# Fitting a minibinder to a helix end and its neighbouring loops

This site asks a binder to deal with exposed backbone, charged side chains and small nonpolar patches, all close together and mostly on loops. The target is a bacterial putative restriction endonuclease domain-containing protein, and a 65-residue minibinder meets it with strands and their connecting loops. All structures and outcomes here come from prediction, not from measurement.

Target sequence: MGAAQPGAKLSIDEFLAWDATQTDKVELVCGEIFAMAGAEDGHVTVALNIAIALRHHLKGSPCRADMSDMKLRVDSLGSVFYPDVMVTCSAADHQSRLVKTEPILLVEVLSPSTAAYDRGNKFAQYRQLGSLREYVLVDVESRRTDVYRKNVDGLWVLHPFEPGQAVQLASVDLLLPDADLYAEVDPPEVA

Starting binder: MKVLELENGNRLLITDLGYYFVYDAKEDTPFYAEKPKIKDGYLYYIYFDFRKREYILDKQKIKEN

Co-folded model of the target and the binder:
Amino acid sequence: MGAAQPGAKLSIDEFLAWDATQTDKVELVCGEIFAMAGAEDGHVTVALNIAIALRHHLKGSPCRADMSDMKLRVDSLGSVFYPDVMVTCSAADHQSRLVKTEPILLVEVLSPSTAAYDRGNKFAQYRQLGSLREYVLVDVESRRTDVYRKNVDGLWVLHPFEPGQAVQLASVDLLLPDADLYAEVDPPEVA
Amino acid sequence: MKVLELENGNRLLITDLGYYFVYDAKEDTPFYAEKPKIKDGYLYYIYFDFRKREYILDKQKIKEN
């Protein structure tokens, strides 16, 4: 359940100061605070599998993977999010301990309650990040993965991956096997 | 944002925020590049080759006109 009307709008810096005193994670969206939905076991495991694969793959490179406790700020829109996995490569992000601003790759693991938001308005927020090259949406229920990849002309192109297909993360030259993505994740129940 | 065309068909994207990406001509896929320099019609840059797991200094002729 998210609160859409938390009073006066906050700057990102005001939000970060306030958030440091809180125990619950909340997002800031265009200056307004919203509660975050909880995650199911399978969603957490998929995010972990992706983070493990990226961590191993990125070793020795300029890039690092972070999981959902790391904040991402979108300065142009006054927003702060917690992507399930993000990859950052810049020296500025490596020196920032509390918040990142320049990811090249973002991953959101979808649930029924978040899928429309992650595909729509959240992606619109993330598209404002000049560094971002790939946005990955993992649908655990269908086992489909959509990769939006920004081409040289600035257009976002959808690269869909069906169940059983390895997912291509071109920005980091990683081909992620389906078996690794869903390791220790029970098959979805038939509705 | 600037795009440099290379004679091998690849393109270097130079963003306003100082990020550098090279797009492979055949697959149109980006990779992160560092420290681009232009000298005598050639582009020099560094990237990490994930298959070789090492930094590569690449030299590519810039496409004229």

Each candidate is made from, and compared with, the parent, meaning the best design so far. Mutations are always in the binder, and target residues are marked as such.

## The patch around target V152

The first candidate combines R11->K and Y23->E. R11 lies against target V152 and forms a salt bridge with D153, while Y23 touches target N151 and V152 and hydrogen-bonds to R133 and the K150 backbone. Computed binding goes down. No reliable pose emerges, so the cost could lie with either mutation.

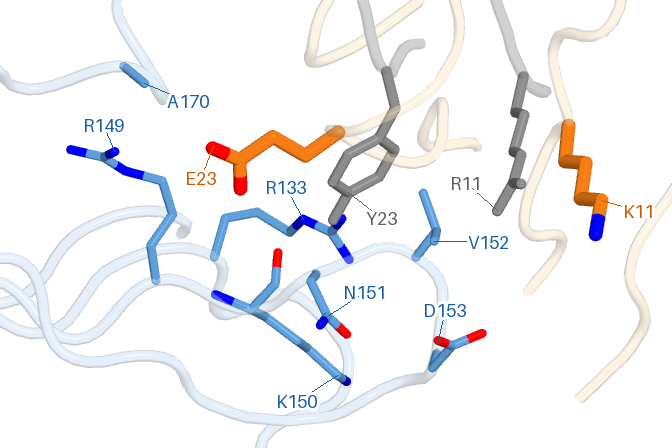
Y23->E and R11->K near target R133, V152 and D153, with old side chains gray, new ones orange and target residues blue. The close-ups each come from a single predicted structure, whose polar contacts are dashed; the text goes by what most predictions agree on, which may be fewer bonds.

## The helix end and the loop after it

R53->I replaces an arginine that hydrogen-bonds to the backbone of target H57 and K59. Predicted binding is much weaker, and the binder cannot be placed with confidence. Helix ends tend to expose carbonyls, so isoleucine's lack of a side-chain donor probably matters.

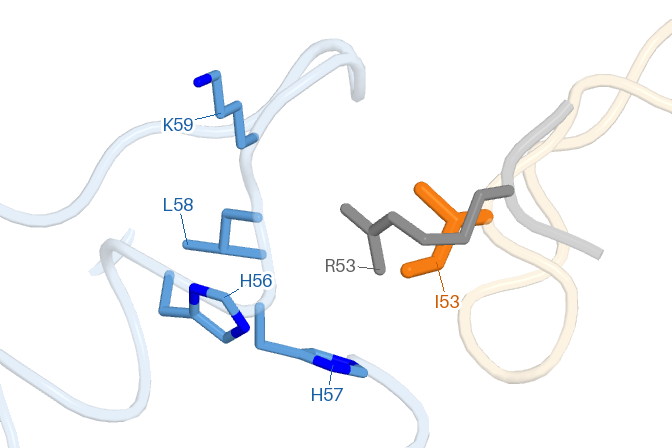
R53->I, overlaid on the parent's pose, beside target H57 and K59.

V3->I and F50->V come together. V3 touches target V152, and F50 nestles among target H57, L58, S61, V172 and D173. The predicted effect is strongly negative, with no trustworthy pose. Valine may be too short for that hollow, though neither mutation is tested alone.

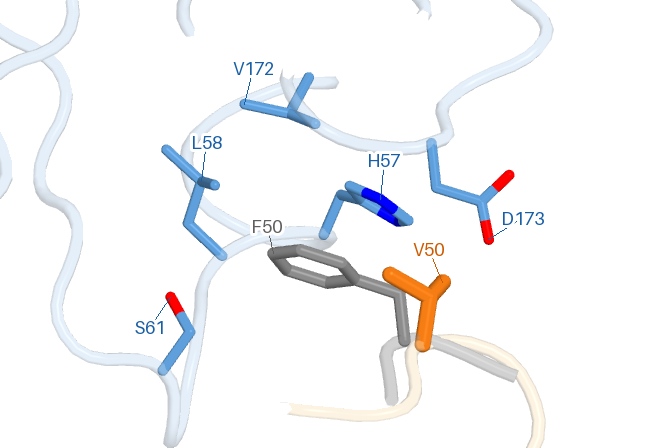
F50->V, overlaid on the parent's pose, among target H57, L58 and V172.

F48->T removes a ring that covers target G60, S61 and P62. This candidate is far less likely to bind, by the model. Its placement is uncertain, but a small polar side chain presumably covers this loop poorly.

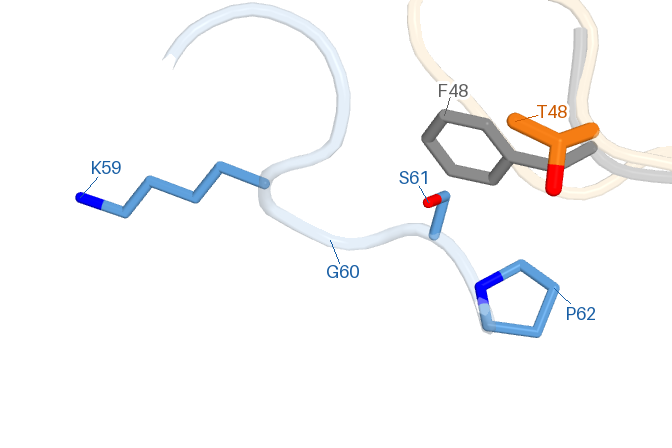
F48->T, overlaid on the parent's pose, against target G60, S61 and P62.

F50->H swaps the ring between target H57, L58 and V172 for an imidazole. Computed binding drops sharply, leaving no dependable pose. Histidine is smaller and more polar, which suggests that aromaticity alone is not enough here.

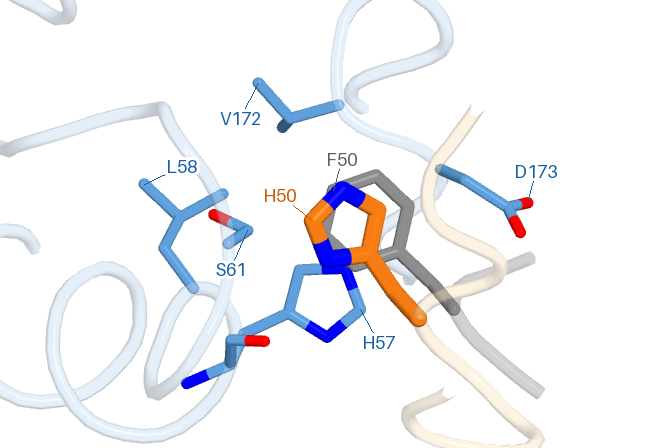
F50->H with target H57, L58, S61, V172 and D173.

## The face toward target E102 and R133

R11->M takes away the charge paired with target D153, and F21->S removes a ring resting on target I104 and R133. The pair is predicted to be harmful. Without a convincing complex, the lost charge and the lost nonpolar surface are both plausible causes.

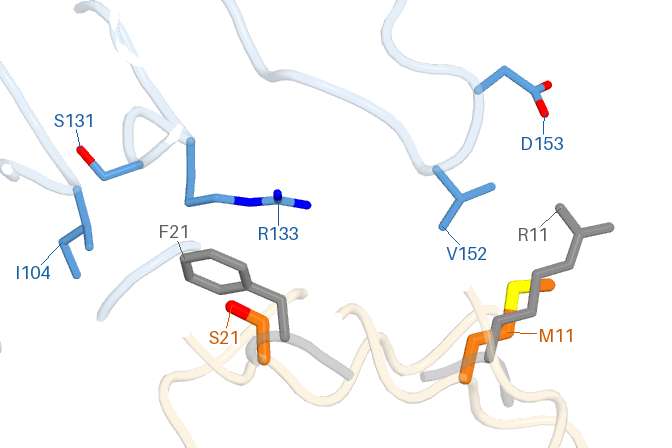
F21->S and R11->M near target I104, R133 and D153.

L17->K alters a loop residue that has no consistent contact with the target. Predicted binding is stronger, and this candidate becomes the parent. The lysine lies against target E102, where a positive charge probably complements the acidic surface.

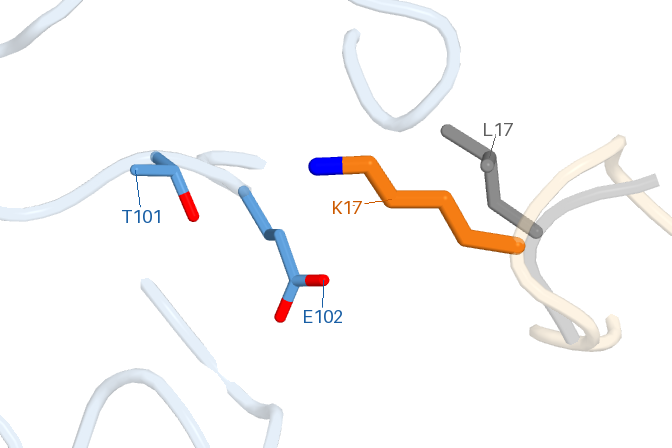
L17->K beside target T101 and E102.

R11->K now comes with Y19->M. R11 contacts target V152 and D153, while Y19 rests on target S90 and E102 and hydrogen-bonds to the latter. Computed binding goes up substantially, and both mutations are carried forward. K11 stays on target V152 without the salt bridge, and M19 touches target S90, E102 and S131. Flexible methionine may fit better than a rigid ring, but this pair alone cannot assign the credit.

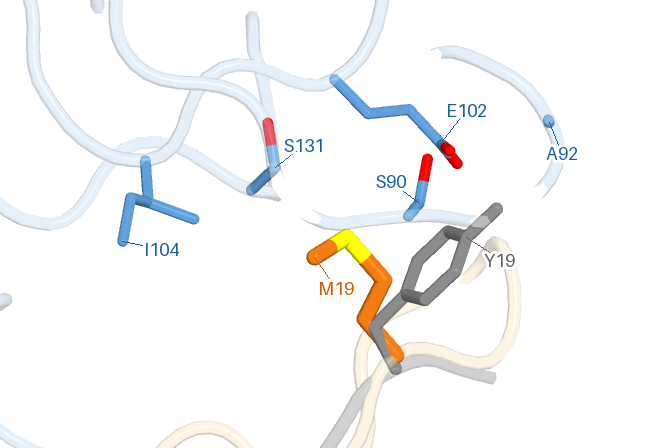
Y19->M among target S90, E102 and S131.

M19->Y puts tyrosine back in place of the methionine lying across target S90, E102 and S131. The predicted effect is large and negative. The hydrogen bond to target E102 returns, but contact with S90 goes, and binder K17 no longer rests on target E102. This isolates methionine's advantage and suggests that fit outweighs that hydrogen bond.

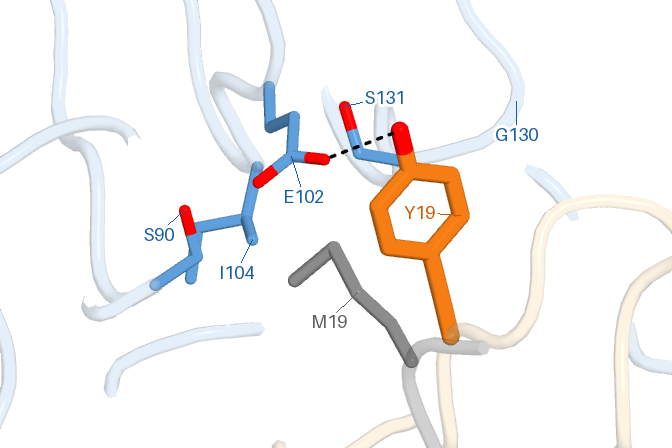
M19->Y among target S90, E102 and S131.

P30->L changes a strand proline that leans on target R133. The candidate is more likely to bind, by the model, and becomes the parent. L30 only grazes target R133, K150, N151, V152 and A170. Elsewhere, binder Y32 gains a hydrogen bond to the target C89 backbone, and binder Y55 loses one to the target G60 backbone. The benefit may be indirect, with the strand settling differently once freed from proline's constraint.

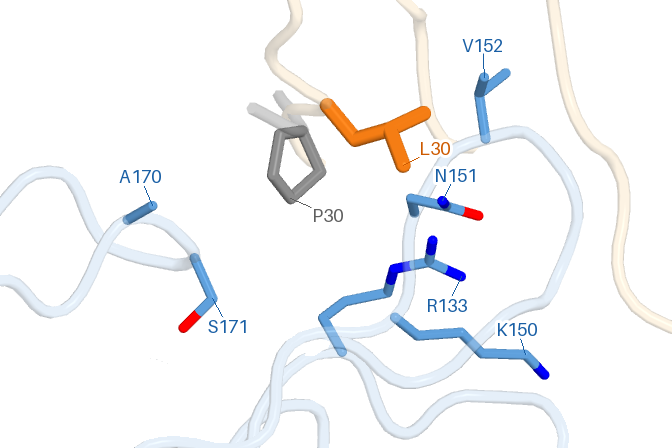
P30->L near target R133, K150, V152 and A170.

## Around target K59 and P62

R53->V removes the donor serving the backbone of target H57 and K59. Predicted binding weakens greatly, and no credible pose remains. As with isoleucine, the missing hydrogen bonds are the likely cause.

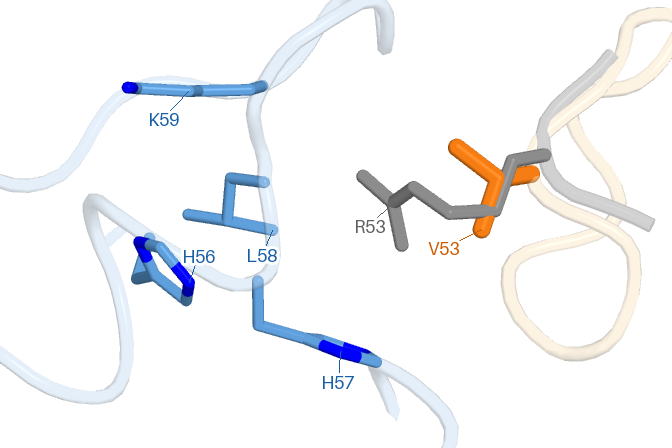
R53->V, overlaid on the parent's pose, beside target H57 and K59.

K17->S is paired with F48->W. In this parent, K17 touches target E102 and forms a salt bridge with D75, while F48 covers target G60 through P62. Together they are predicted to be harmless but bring no clear gain, so the parent stays. S17 hydrogen-bonds to target E102 without the salt bridge, and W48 covers the same loop. Each may be an adequate substitute, or their effects may cancel.

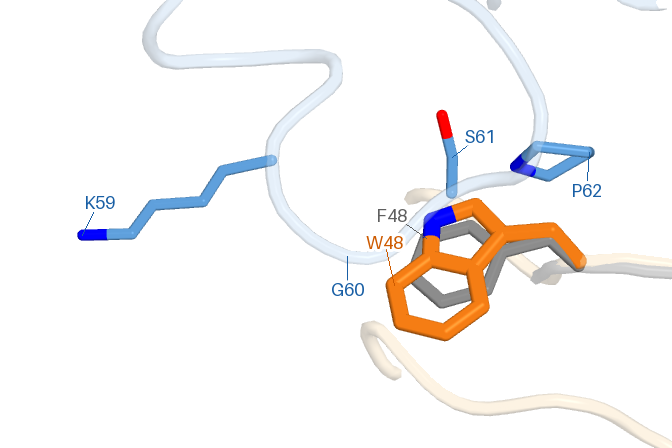
F48->W against target G60, S61 and P62.

Y23->R and Y55->F change tyrosines that touch target V152 and P62, respectively. Computed binding falls steeply. R23 still meets target V152, and F55 touches target S61 and P62. Binder L30 settles onto target R133, while binder Y32 loses its hydrogen bond to target C89. That loss, or a new positive charge near target R133, could contribute.

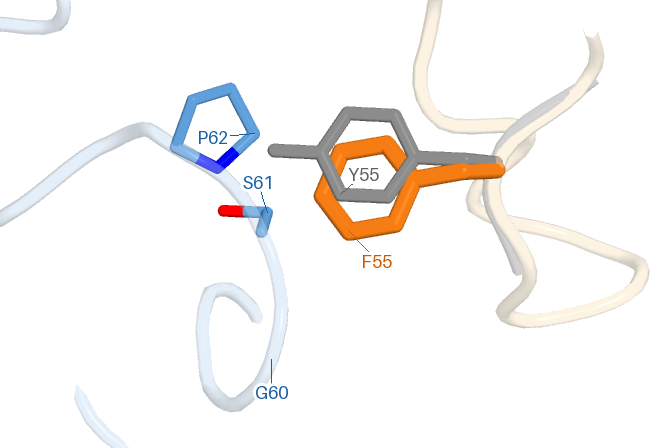
Y55->F beside target G60, S61 and P62.

R53->F puts a ring where arginine bonds to the target H57 and K59 backbone. It is predicted to be very harmful, and the pose is unresolved. Bulk apparently cannot stand in for hydrogen-bond donors.

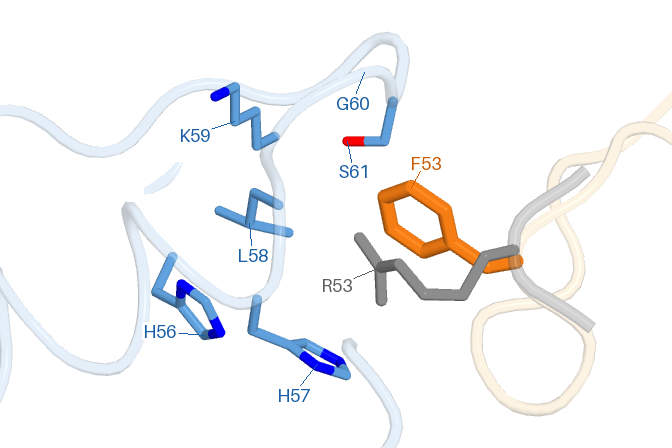
R53->F beside target H56 through S61.

## The strand across target S90 and I104

M19->Q changes the residue on target S90, E102 and S131, and K37->E reverses a charge with no stable target contact. Predicted binding is far weaker. Q19 touches target S90 and E102 and hydrogen-bonds to the E102 backbone, but loses S131; E37 remains unengaged. As with tyrosine, a hydrogen bond seems a poor trade for methionine's fit, although the charge reversal may also count.

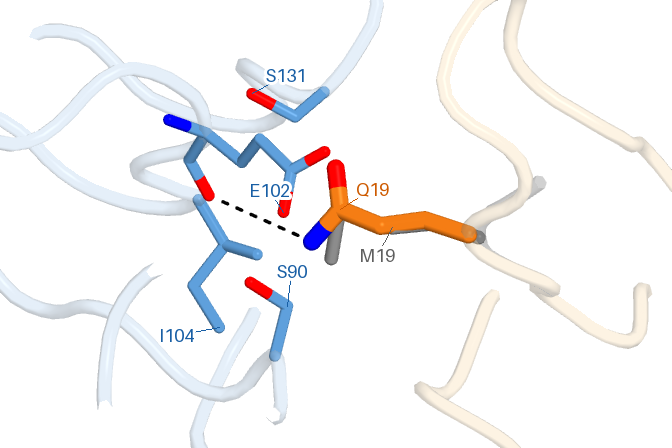
M19->Q among target S90, E102 and S131.

F21->M replaces the ring on target I104 and R133, while R51->G removes a salt bridge to target D173. The predicted effect is heavily negative. M21 keeps only target R133, and G51 scarcely reaches target D173. Among other shifts, binder F48 leaves target P62, and binder Y32 loses its bond to target C89. Either mutation could be unseating the binder.

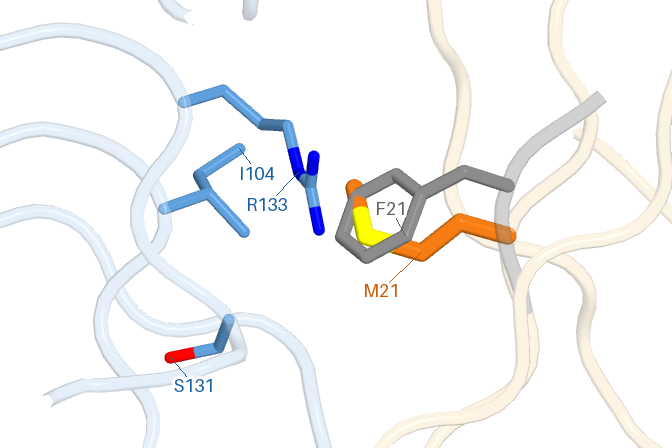
F21->M near target I104, S131 and R133.

## Binder loops facing target L58 and P62

T15->E alters a residue that just brushes target G130 and S131, and F50->R replaces the ring among target H57, L58 and V172. The candidate is much less likely to bind, by the model, and has no reliable pose. A charge in this partly nonpolar hollow is a plausible cause, though T15->E may share the blame.

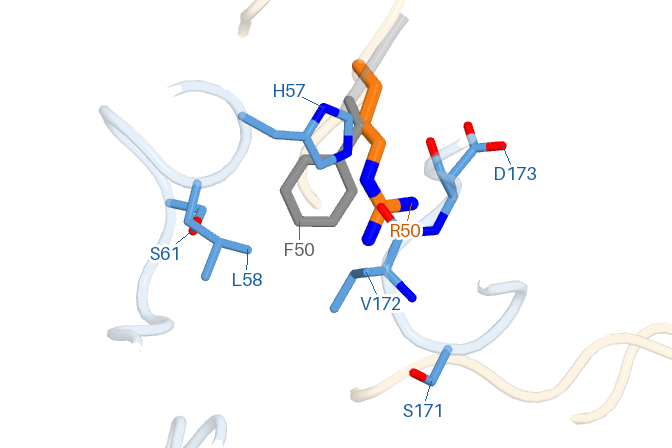
F50->R, overlaid on the parent's pose, among target H57, L58, V172 and D173.

E34->G removes a side chain that rests on target P62. Computed binding goes down markedly. G34 makes no lasting contact, and binder Y32 loses its hydrogen bond to target C89, perhaps because glycine loosens the adjoining loop.

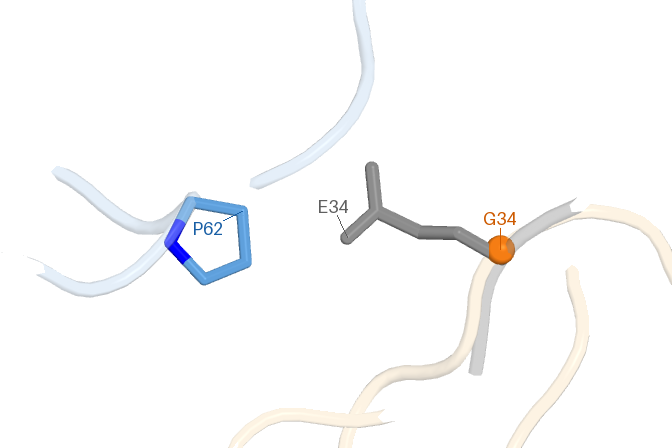
E34->G beside target P62.

## The whole interface

The best design carries R11->K, L17->K, Y19->M and P30->L. Its predicted binding is much stronger than that of the starting binder, and its interface is modelled with confidence.

Final binder: MKVLELENGNKLLITDKGMYFVYDAKEDTLFYAEKPKIKDGYLYYIYFDFRKREYILDKQKIKEN

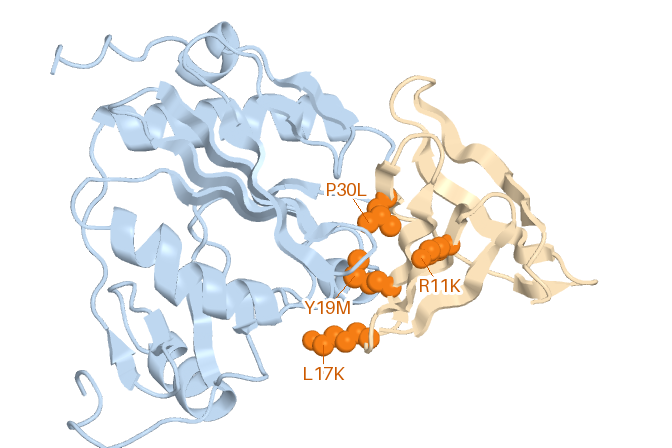
The final complex, with the target pale blue, the binder pale orange and side chains that differ from the start as orange spheres.

At the target's helix end, the predictions favor arginine at binder position 53 to bond with backbone, phenylalanine at 50 to fill the hollow, and a large aromatic at 48 to cover the loop. Near target E102, they favor flexible, nonpolar methionine at binder position 19 and lysine over leucine at 17. They also prefer leucine to proline at 30 and glutamate to glycine at 34, both choices accompanying the hydrogen bond from binder Y32 to target C89. Binder F21, Y23, R51 and Y55 look worth keeping, though that evidence comes only from paired mutations.

The predictions argue against nonpolar residues at binder position 53, small or polar replacements at 48 and 50, and giving up methionine at 19 for the sake of a hydrogen bond.